# Holding the edge of a strand: a minibinder for NAD(P)H-quinone oxidoreductase subunit I

An exposed β-strand poses an awkward chemical problem. Its backbone offers hydrogen bonds, but water already satisfies them, so a binder usually has to accommodate the side chains as well. On our target, NAD(P)H-quinone oxidoreductase subunit I, these include a tyrosine, an arginine and two lysines, each combining a polar tip with a stretch of hydrocarbon.

Here we compare variants of an 81-residue minibinder, each made from the best design so far, the current lead. All structures and effects on binding come from a computational model's assessment of the interface, not from measurement.

Target sequence: MSKIKGAIVVDEARCKGCNLCVTACPTHTLALTTGEVNHKGYAFCRDVAGACIGCASCAIVCPDGCITVYRKKMD

Starting binder: SLRSEIEILIDENIKIIKERFGASDEQIRARLFRLSKSRYEVIIEFINDNGAEITAIFEVDNPKLVAKKIRGFIKFLEENQ

Here is the predicted structure of the unmutated complex.
Amino acid sequence: MSKIKGAIVVDEARCKGCNLCVTACPTHTLALTTGEVNHKGYAFCRDVAGACIGCASCAIVCPDGCITVYRKKMD
Amino acid sequence: SLRSEIEILIDENIKIIKERFGASDEQIRARLFRLSKSRYEVIIEFINDNGAEITAIFEVDNPKLVAKKIRGFIKFLEENQ
């Protein structure tokens, strides 16, 4: 059985806090920051749970292209 | 064109990956999908010598982002091979 490990990197400066990535994440790994904003004044997306499986749903829905998804699949 | 610029930058950066990791042409593949007039999805797949698939998936709306995103992939490869 394959094992999959995922990770995401967010371009925080480009993020506008639309929350689409959080809604799309099936493992509830992502959240917007609270009490922290980027240099343009937006809350931004962050990995808060460490549960990413590398499905890339977040990258696909992001209207600003802020998210890179990595995954390692071992067979 | 925007597509052509992105393709050239992907190819240049894939050469860097092959040199850095000693990878053959068969171990790395990039695919580019148009999402809109100005947005492209990039998928880069690397298969290491143990058969593990390591993938980066990202979107770009200008060519300047390609190198930045691929540098992130190189760092991920260094940590997860």
């Amino acid at each position: 059985m394959s094992k999959i490990k995922g990770a995401i990197v967010v371009d925080e400066a480009r993020c506008k806090g639309c929350n689409l990535c959080v809604t799309a994440c099936p493992t509830h790994t992502l959240a917007l920051t609270t009490g922290e904003v980027n240099h343009k004044g937006y809350a931004f997306c962050r990995d808060v749970a460490g549960a990413c499986i590398g499905c890339a749903s977040c990258a696909i829905v992001c209207p600003d292209g802020c998210i890179t998804v990595y995954r390692k699949k071992m067979d | 064109s925007l597509r052509s610029e992105i393709e050239i930058l992907i190819d240049e950066n894939i050469k860097i990956i092959k040199e850095r990791f000693g990878a053959s042409d068969e171990q790395i593949r990039a695919r580019l999908f148009r999402l809109s007039k100005s947005r492209y999805e990039v998928i880069i797949e690397f298969i290491n010598d143990n058969g593990a698939e390591i993938t980066a998936i990202f979107e770009v709306d200008n060519p300047k982002l390609v190198a930045k995103k691929i540098r992130g992939f190189i760092k991920f490869l260094e940590e997860n091979q």

In the starting complex, the binder's third strand pairs with the target's backbone at Val69, Arg71 and Lys73. The binder's second helix lies alongside, bringing Phe73 and Phe76 against the target's Tyr70.

## What happens with Phe76Met?

Predicted affinity stays about the same, and the starting design remains the current lead. Methionine at this helix position rests against the target's Tyr70, as phenylalanine does. Elsewhere, binder Arg39 gains a hydrogen bond to the backbone of target Ile60, while binder Asp61 loses its salt bridge to target Arg14 and binder Asn80 its backbone hydrogen bond with target Lys72. A flexible, nonpolar side chain can apparently stand in for the ring.

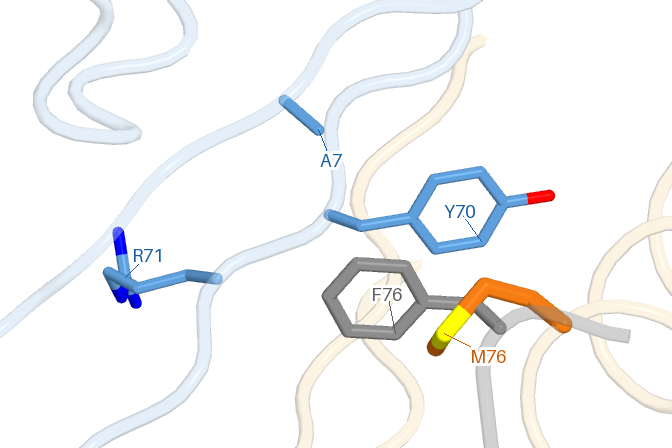
Phe76Met, with the old side chain in gray, the new one in orange, and target residues Ala7, Tyr70 and Arg71 in blue. Only one of the repeated predictions is pictured each time, with dashes for its possible hydrogen bonds; the description keeps to bonds found in a majority of the models.

## Does Asn62Gln make a difference?

The replacement is predicted to be harmless but no help, and it is not kept. Asn62 sits in a binder loop and has no lasting contact with the target. Glutamine carries the same amide one carbon farther out, yet only grazes the target's Arg14, probably too lightly to matter.

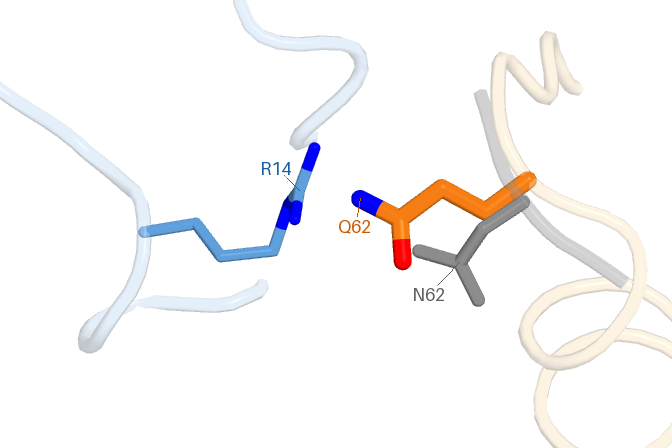
Asn62Gln, shown with the target's Arg14.

## How does Thr55Phe fare?

This variant is predicted to bind worse, so threonine stays. Either residue, in the binder's third strand, pairs with the backbone of target Arg71 and lies against that residue. Binder Phe76 even gains contact with the same arginine, so the contacts do not explain the decline. One possibility is that threonine's β-branched shape better supports the strand.

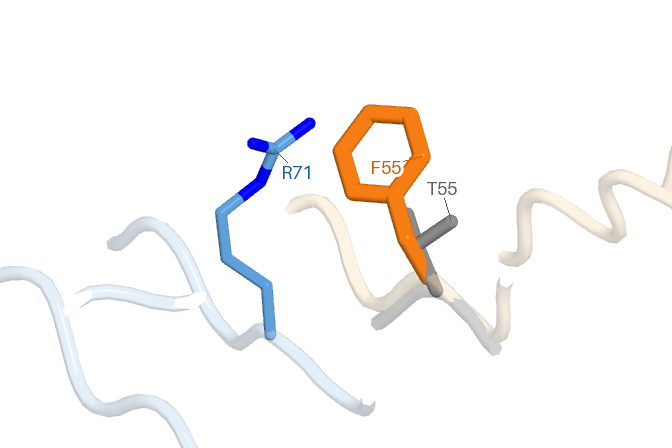
Thr55Phe beside the target's Arg71.

## What does Ile54Trp do?

The modelled interaction is essentially unchanged, and the current lead stands. Tryptophan takes over isoleucine's contact from the third strand to target Lys72. In the binder's helix, Lys69 gains a backbone hydrogen bond with target Tyr70, and Phe76 reaches target Ala7 and Arg71. Binder Arg39, however, loses its hydrogen bond to the backbone of target Cys62. Extra bulk here seems to rearrange the interface with no net benefit.

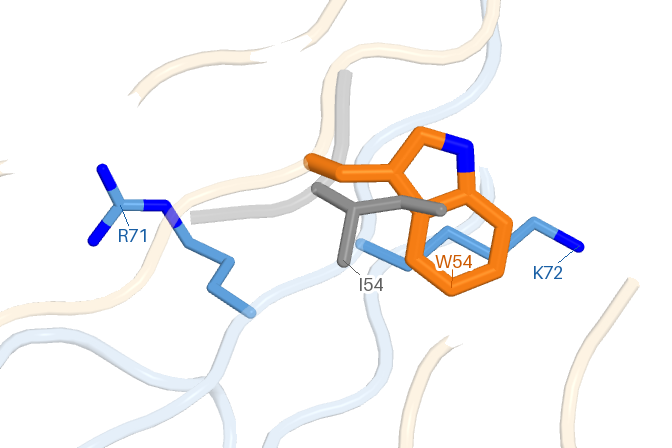
Ile54Trp with target residues Arg71 and Lys72.

## And what about Ile54Met?

Predicted affinity rises, and this variant becomes the current lead. Like isoleucine, methionine lies against target Lys72. Binder Phe76 now also meets target Arg71 and Lys72, and binder Lys69 gains the backbone hydrogen bond with target Tyr70, while binder Arg39 lets go of target Cys62.

Much of this also happens with tryptophan, so those shifts alone cannot account for the gain. A slender, flexible side chain may simply fit along the lysine's hydrocarbon stem better than a branched one or a broad ring.

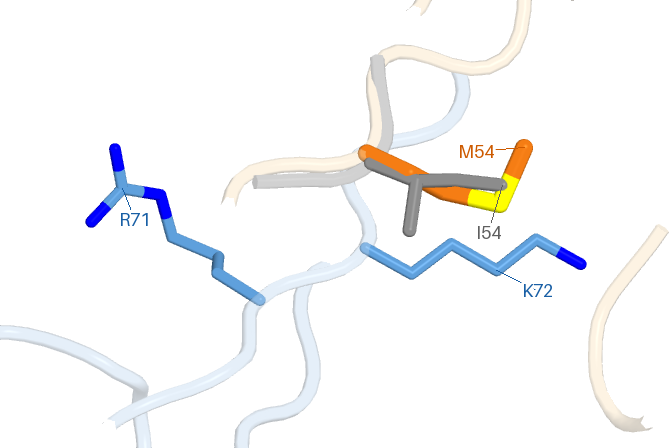
Ile54Met with target residues Arg71 and Lys72.

## Where does Glu59Thr take the design?

The modelled interaction gets stronger, and Thr59 is carried forward with Met54. At this third-strand position, old and new side chains alike only brush the target's Ala59, Ile60, Cys62 and Gly65. The gains appear on the binder's second strand, where Arg39 hydrogen-bonds to the backbone of target Ile60 and Cys62, and Glu41 settles against that isoleucine.

Some contacts go: binder Ala52 with target Met74, binder Phe76 with target Lys72, and the backbone hydrogen bond between binder Lys69 and target Tyr70. Plausibly, a short, neutral residue suits this uncharged patch and leaves Arg39 freer to engage it.

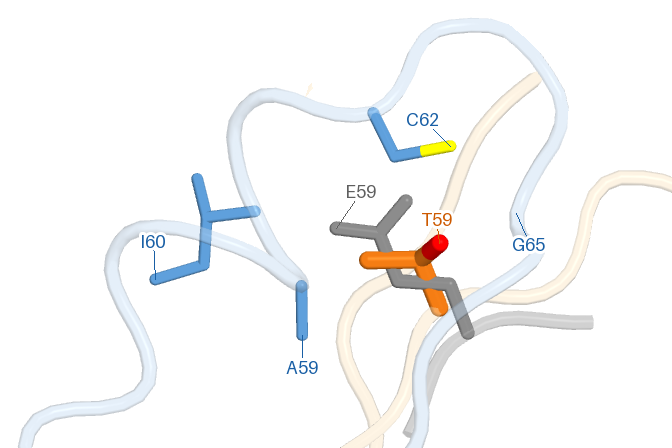
Glu59Thr near the target's Ala59, Ile60, Cys62 and Gly65.

## What comes of Phe76Trp?

The result is expected to be a stronger binder, and Trp76 joins the current lead. Just before this step, phenylalanine packs against target Tyr70 alone, whereas tryptophan spans Tyr70, Arg71 and Lys72. Binder Ala52 also picks up contact with that lysine. The larger ring system probably helps by covering more of the target's strand, including the nonpolar parts of its charged residues. That would fit the neutral result for methionine, which reaches only the tyrosine.

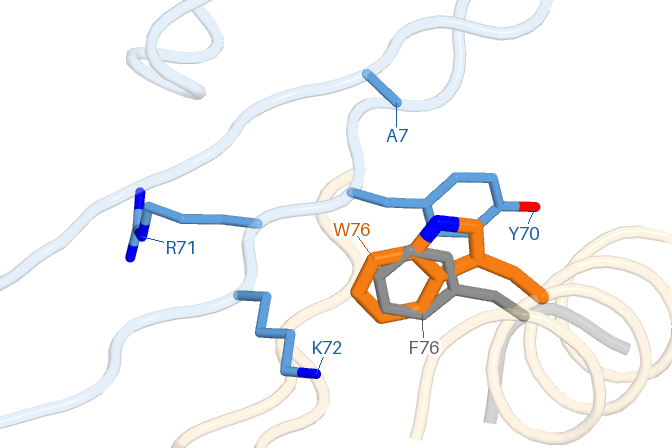
Phe76Trp with the target's Ala7, Tyr70, Arg71 and Lys72.

## Does Leu65Val matter?

Predicted binding hardly moves, and leucine is retained. Leu65, in the binder's second helix, only skims target Arg14, and the shorter valine has no consistent contact at all. There seems to be little here to lose.

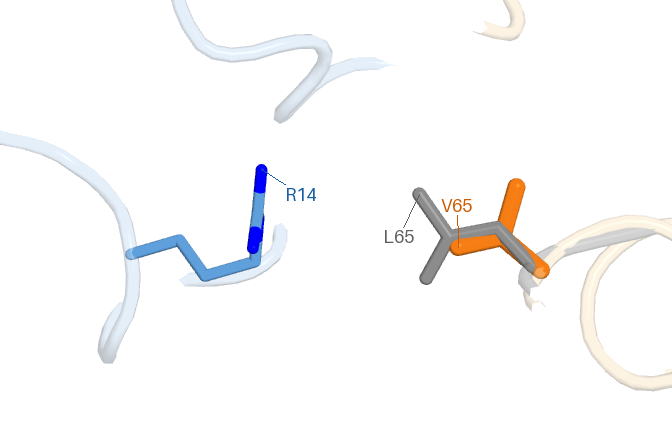
Leu65Val, shown with the target's Arg14.

## What is the effect of Ala56Gly?

This step leaves predicted affinity about level, so alanine stays. Ala56 sits in the binder's third strand against target Tyr70, while glycine makes only glancing contact with Val69 and Tyr70. Binder Thr55 gains packing against target Arg71, and binder Lys69 loses its hydrogen bond to target Thr68. The alanine methyl group appears to contribute little despite its central location.

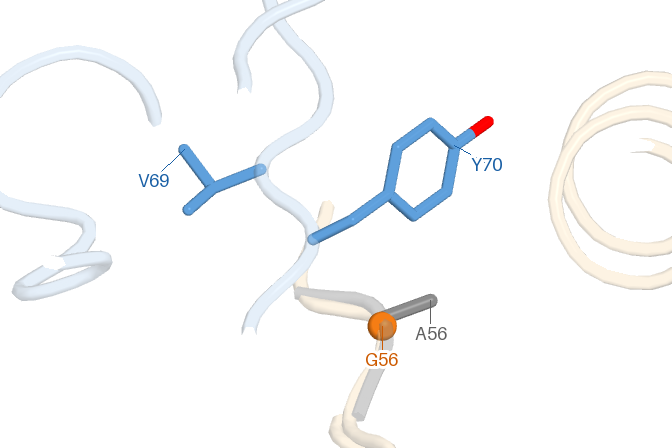
Ala56Gly beside target residues Val69 and Tyr70.

## How does Glu53His compare?

It is predicted to bind about as well as the current lead and is not adopted. Glu53, in the binder's third strand, both pairs with the backbone of target Lys73 and leans against that residue. Histidine keeps the hydrogen bond but gives up the packing. Although glutamate next to lysine looks like a useful charge pair, the result suggests that the backbone does the work.

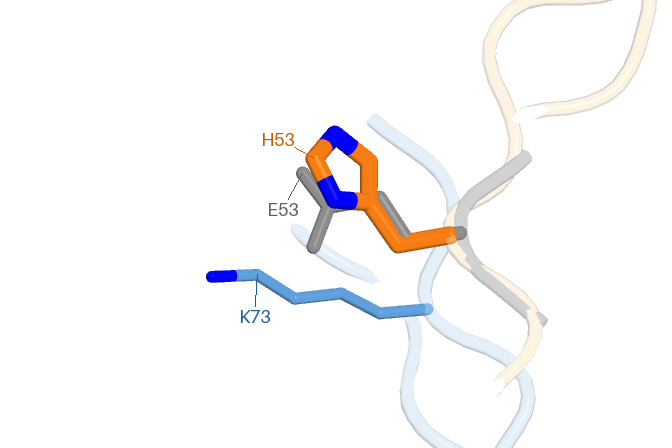
Glu53His beside the target's Lys73.

## What does Ala56Ser change?

The modelled interaction holds steady, and the current lead is unchanged. Serine touches target Tyr70 just as alanine does, with no shifts elsewhere. Its added hydroxyl seems to be accommodated without finding a useful partner.

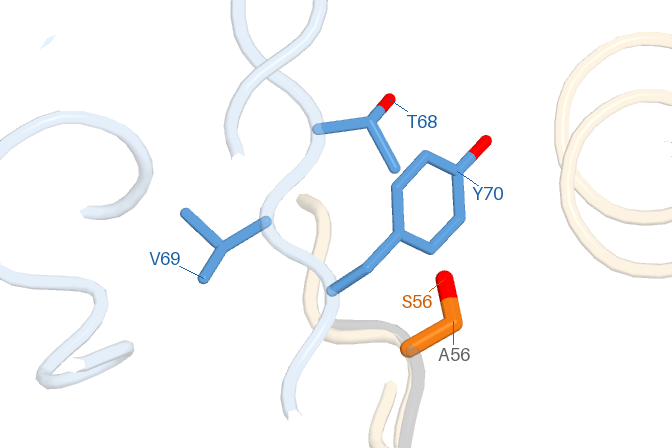
Ala56Ser with the target's Thr68, Val69 and Tyr70.

## What follows from Phe73Lys?

Predicted affinity falls sharply, and the replacement is discarded. From the binder's second helix, Phe73 presses against target Tyr70, which lysine scarcely reaches. The likely cost is twofold: aromatic packing disappears, and a charge enters a sheltered spot where water may be unable to stabilize it. With only lysine tested, we cannot tell whether another nonpolar residue would serve.

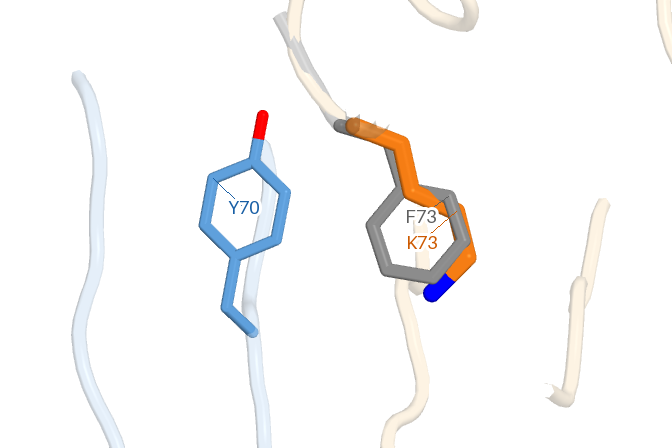
Phe73Lys beside the target's Tyr70.

## How does Trp76Val turn out?

This replacement is predicted to be harmful, so tryptophan stays. Valine still touches target Tyr70 but no longer covers Arg71 or Lys72. That lysine also loses its packing with binder Ala52 and its backbone hydrogen bond with binder Asn80, although binder Ile57 gains contact with target Val69. Taken with methionine and phenylalanine, the result suggests that position 76 rewards reach and breadth.

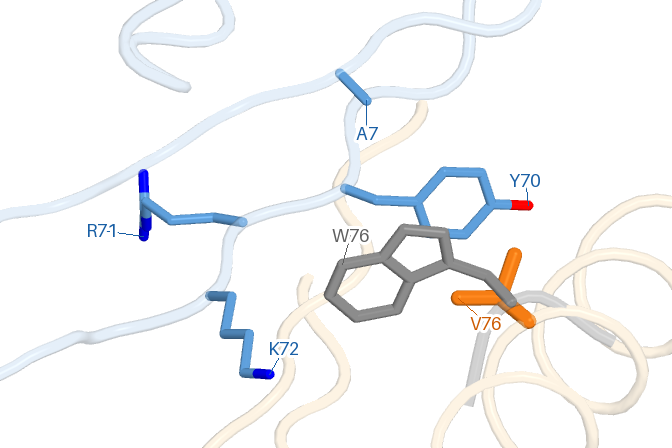
Trp76Val with the target's Ala7, Tyr70, Arg71 and Lys72.

## What happens with Ala56Leu?

The variant is expected to be neither a stronger nor a weaker binder, and it is set aside. Leucine preserves alanine's contact with target Tyr70. Meanwhile, binder Ala52 and Phe58 lose their packing against target Lys72 and Thr68, respectively, and the salt bridge from binder Lys68 to target Asp11 opens. There seems to be room for a larger residue, but no reward.

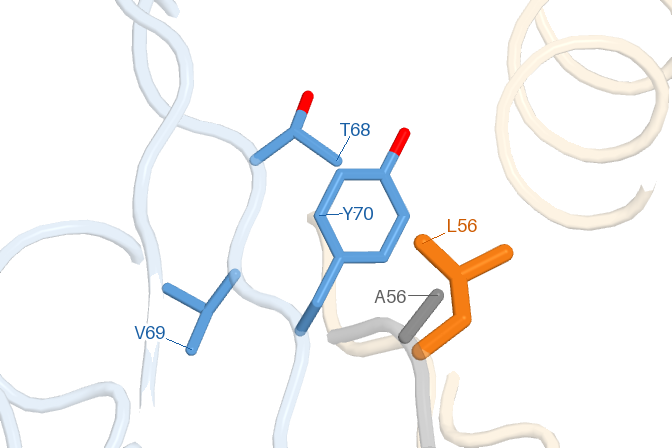
Ala56Leu with the target's Thr68, Val69 and Tyr70.

## Does Ala56Glu shift the prediction?

Predicted binding is much the same, and alanine remains. Where alanine simply touches target Tyr70, glutamate lies against both Thr68 and Tyr70 and hydrogen-bonds to the tyrosine. Binder Lys69 loses its hydrogen bond to the backbone of target Gly65. That loss, or the cost of drawing a carboxylate out of water, may cancel the new contacts.

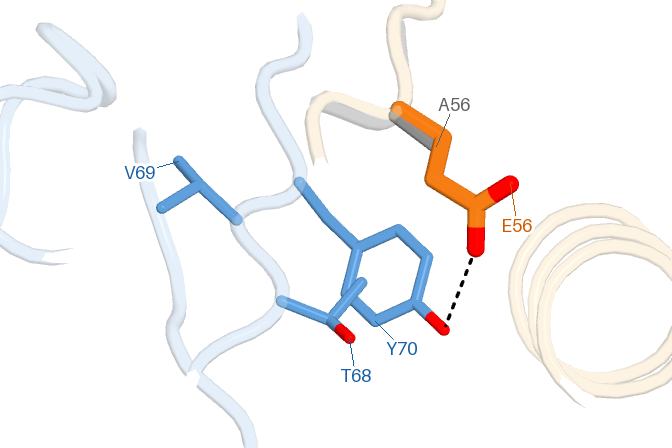
Ala56Glu with the target's Thr68, Val69 and Tyr70.

## What about Ala56Val?

Modelled affinity shows no real change, and the current lead stands. Valine keeps the contact with target Tyr70, while binder Lys68 loses its salt bridge to target Asp11. Valine generally favors strands, but that brings no evident advantage here.

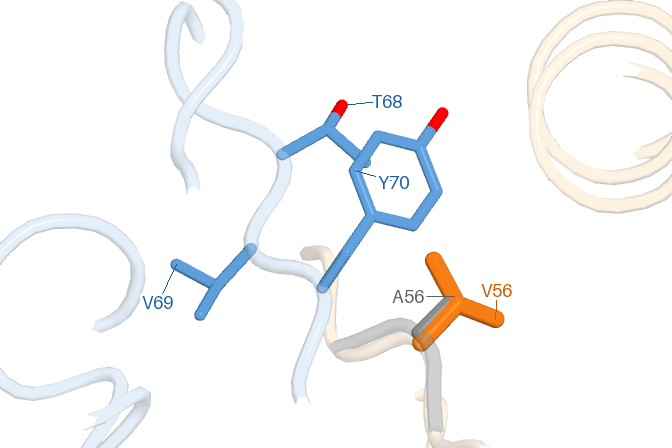
Ala56Val with the target's Thr68, Val69 and Tyr70.

## Ile54Met + Glu59Thr + Phe76Trp: what this target wants

The best design overall carries these three replacements. It is predicted to bind far better than the start, and its interface is modelled with confidence.

Final binder: SLRSEIEILIDENIKIIKERFGASDEQIRARLFRLSKSRYEVIIEFINDNGAEMTAIFTVDNPKLVAKKIRGFIKWLEENQ

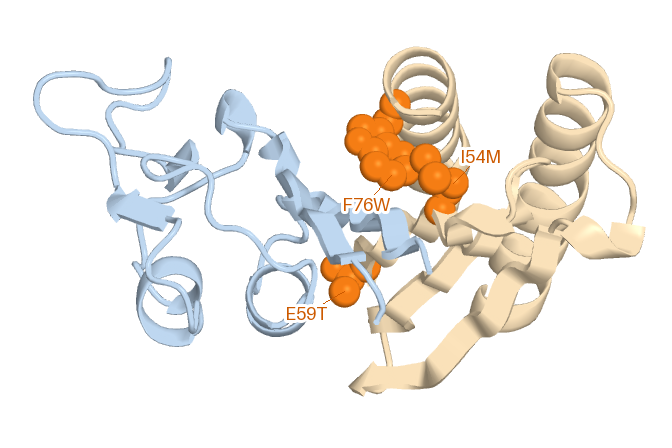
The whole final complex, with the target in pale blue, the binder in pale orange, and the side chains of Met54, Thr59 and Trp76 as orange spheres.

The predictions favor a binder that pairs with the target's strand and then covers its side chains. Binder residues 53, 55 and 57 supply the backbone pairing. Phe73 packs against target Tyr70, a broad aromatic at binder position 76 extends over target Arg71 and Lys72, and a flexible methionine at 54 lies along that lysine. At binder position 59, small, neutral threonine is preferred to glutamate, perhaps because it helps binder Arg39 reach the target's backbone.

The changes to avoid in the binder are lysine at 73 above all, then a short side chain such as valine at 76 and phenylalanine at 55. Position 56 accepts everything tried, from glycine to glutamate, and the replacements at 53, 62 and 65 make little predicted difference. Salt bridges can disappear without an evident penalty, so the predictions favor well-fitted nonpolar cover over the target's Tyr70 to Lys72 more clearly than they favor matching its charges.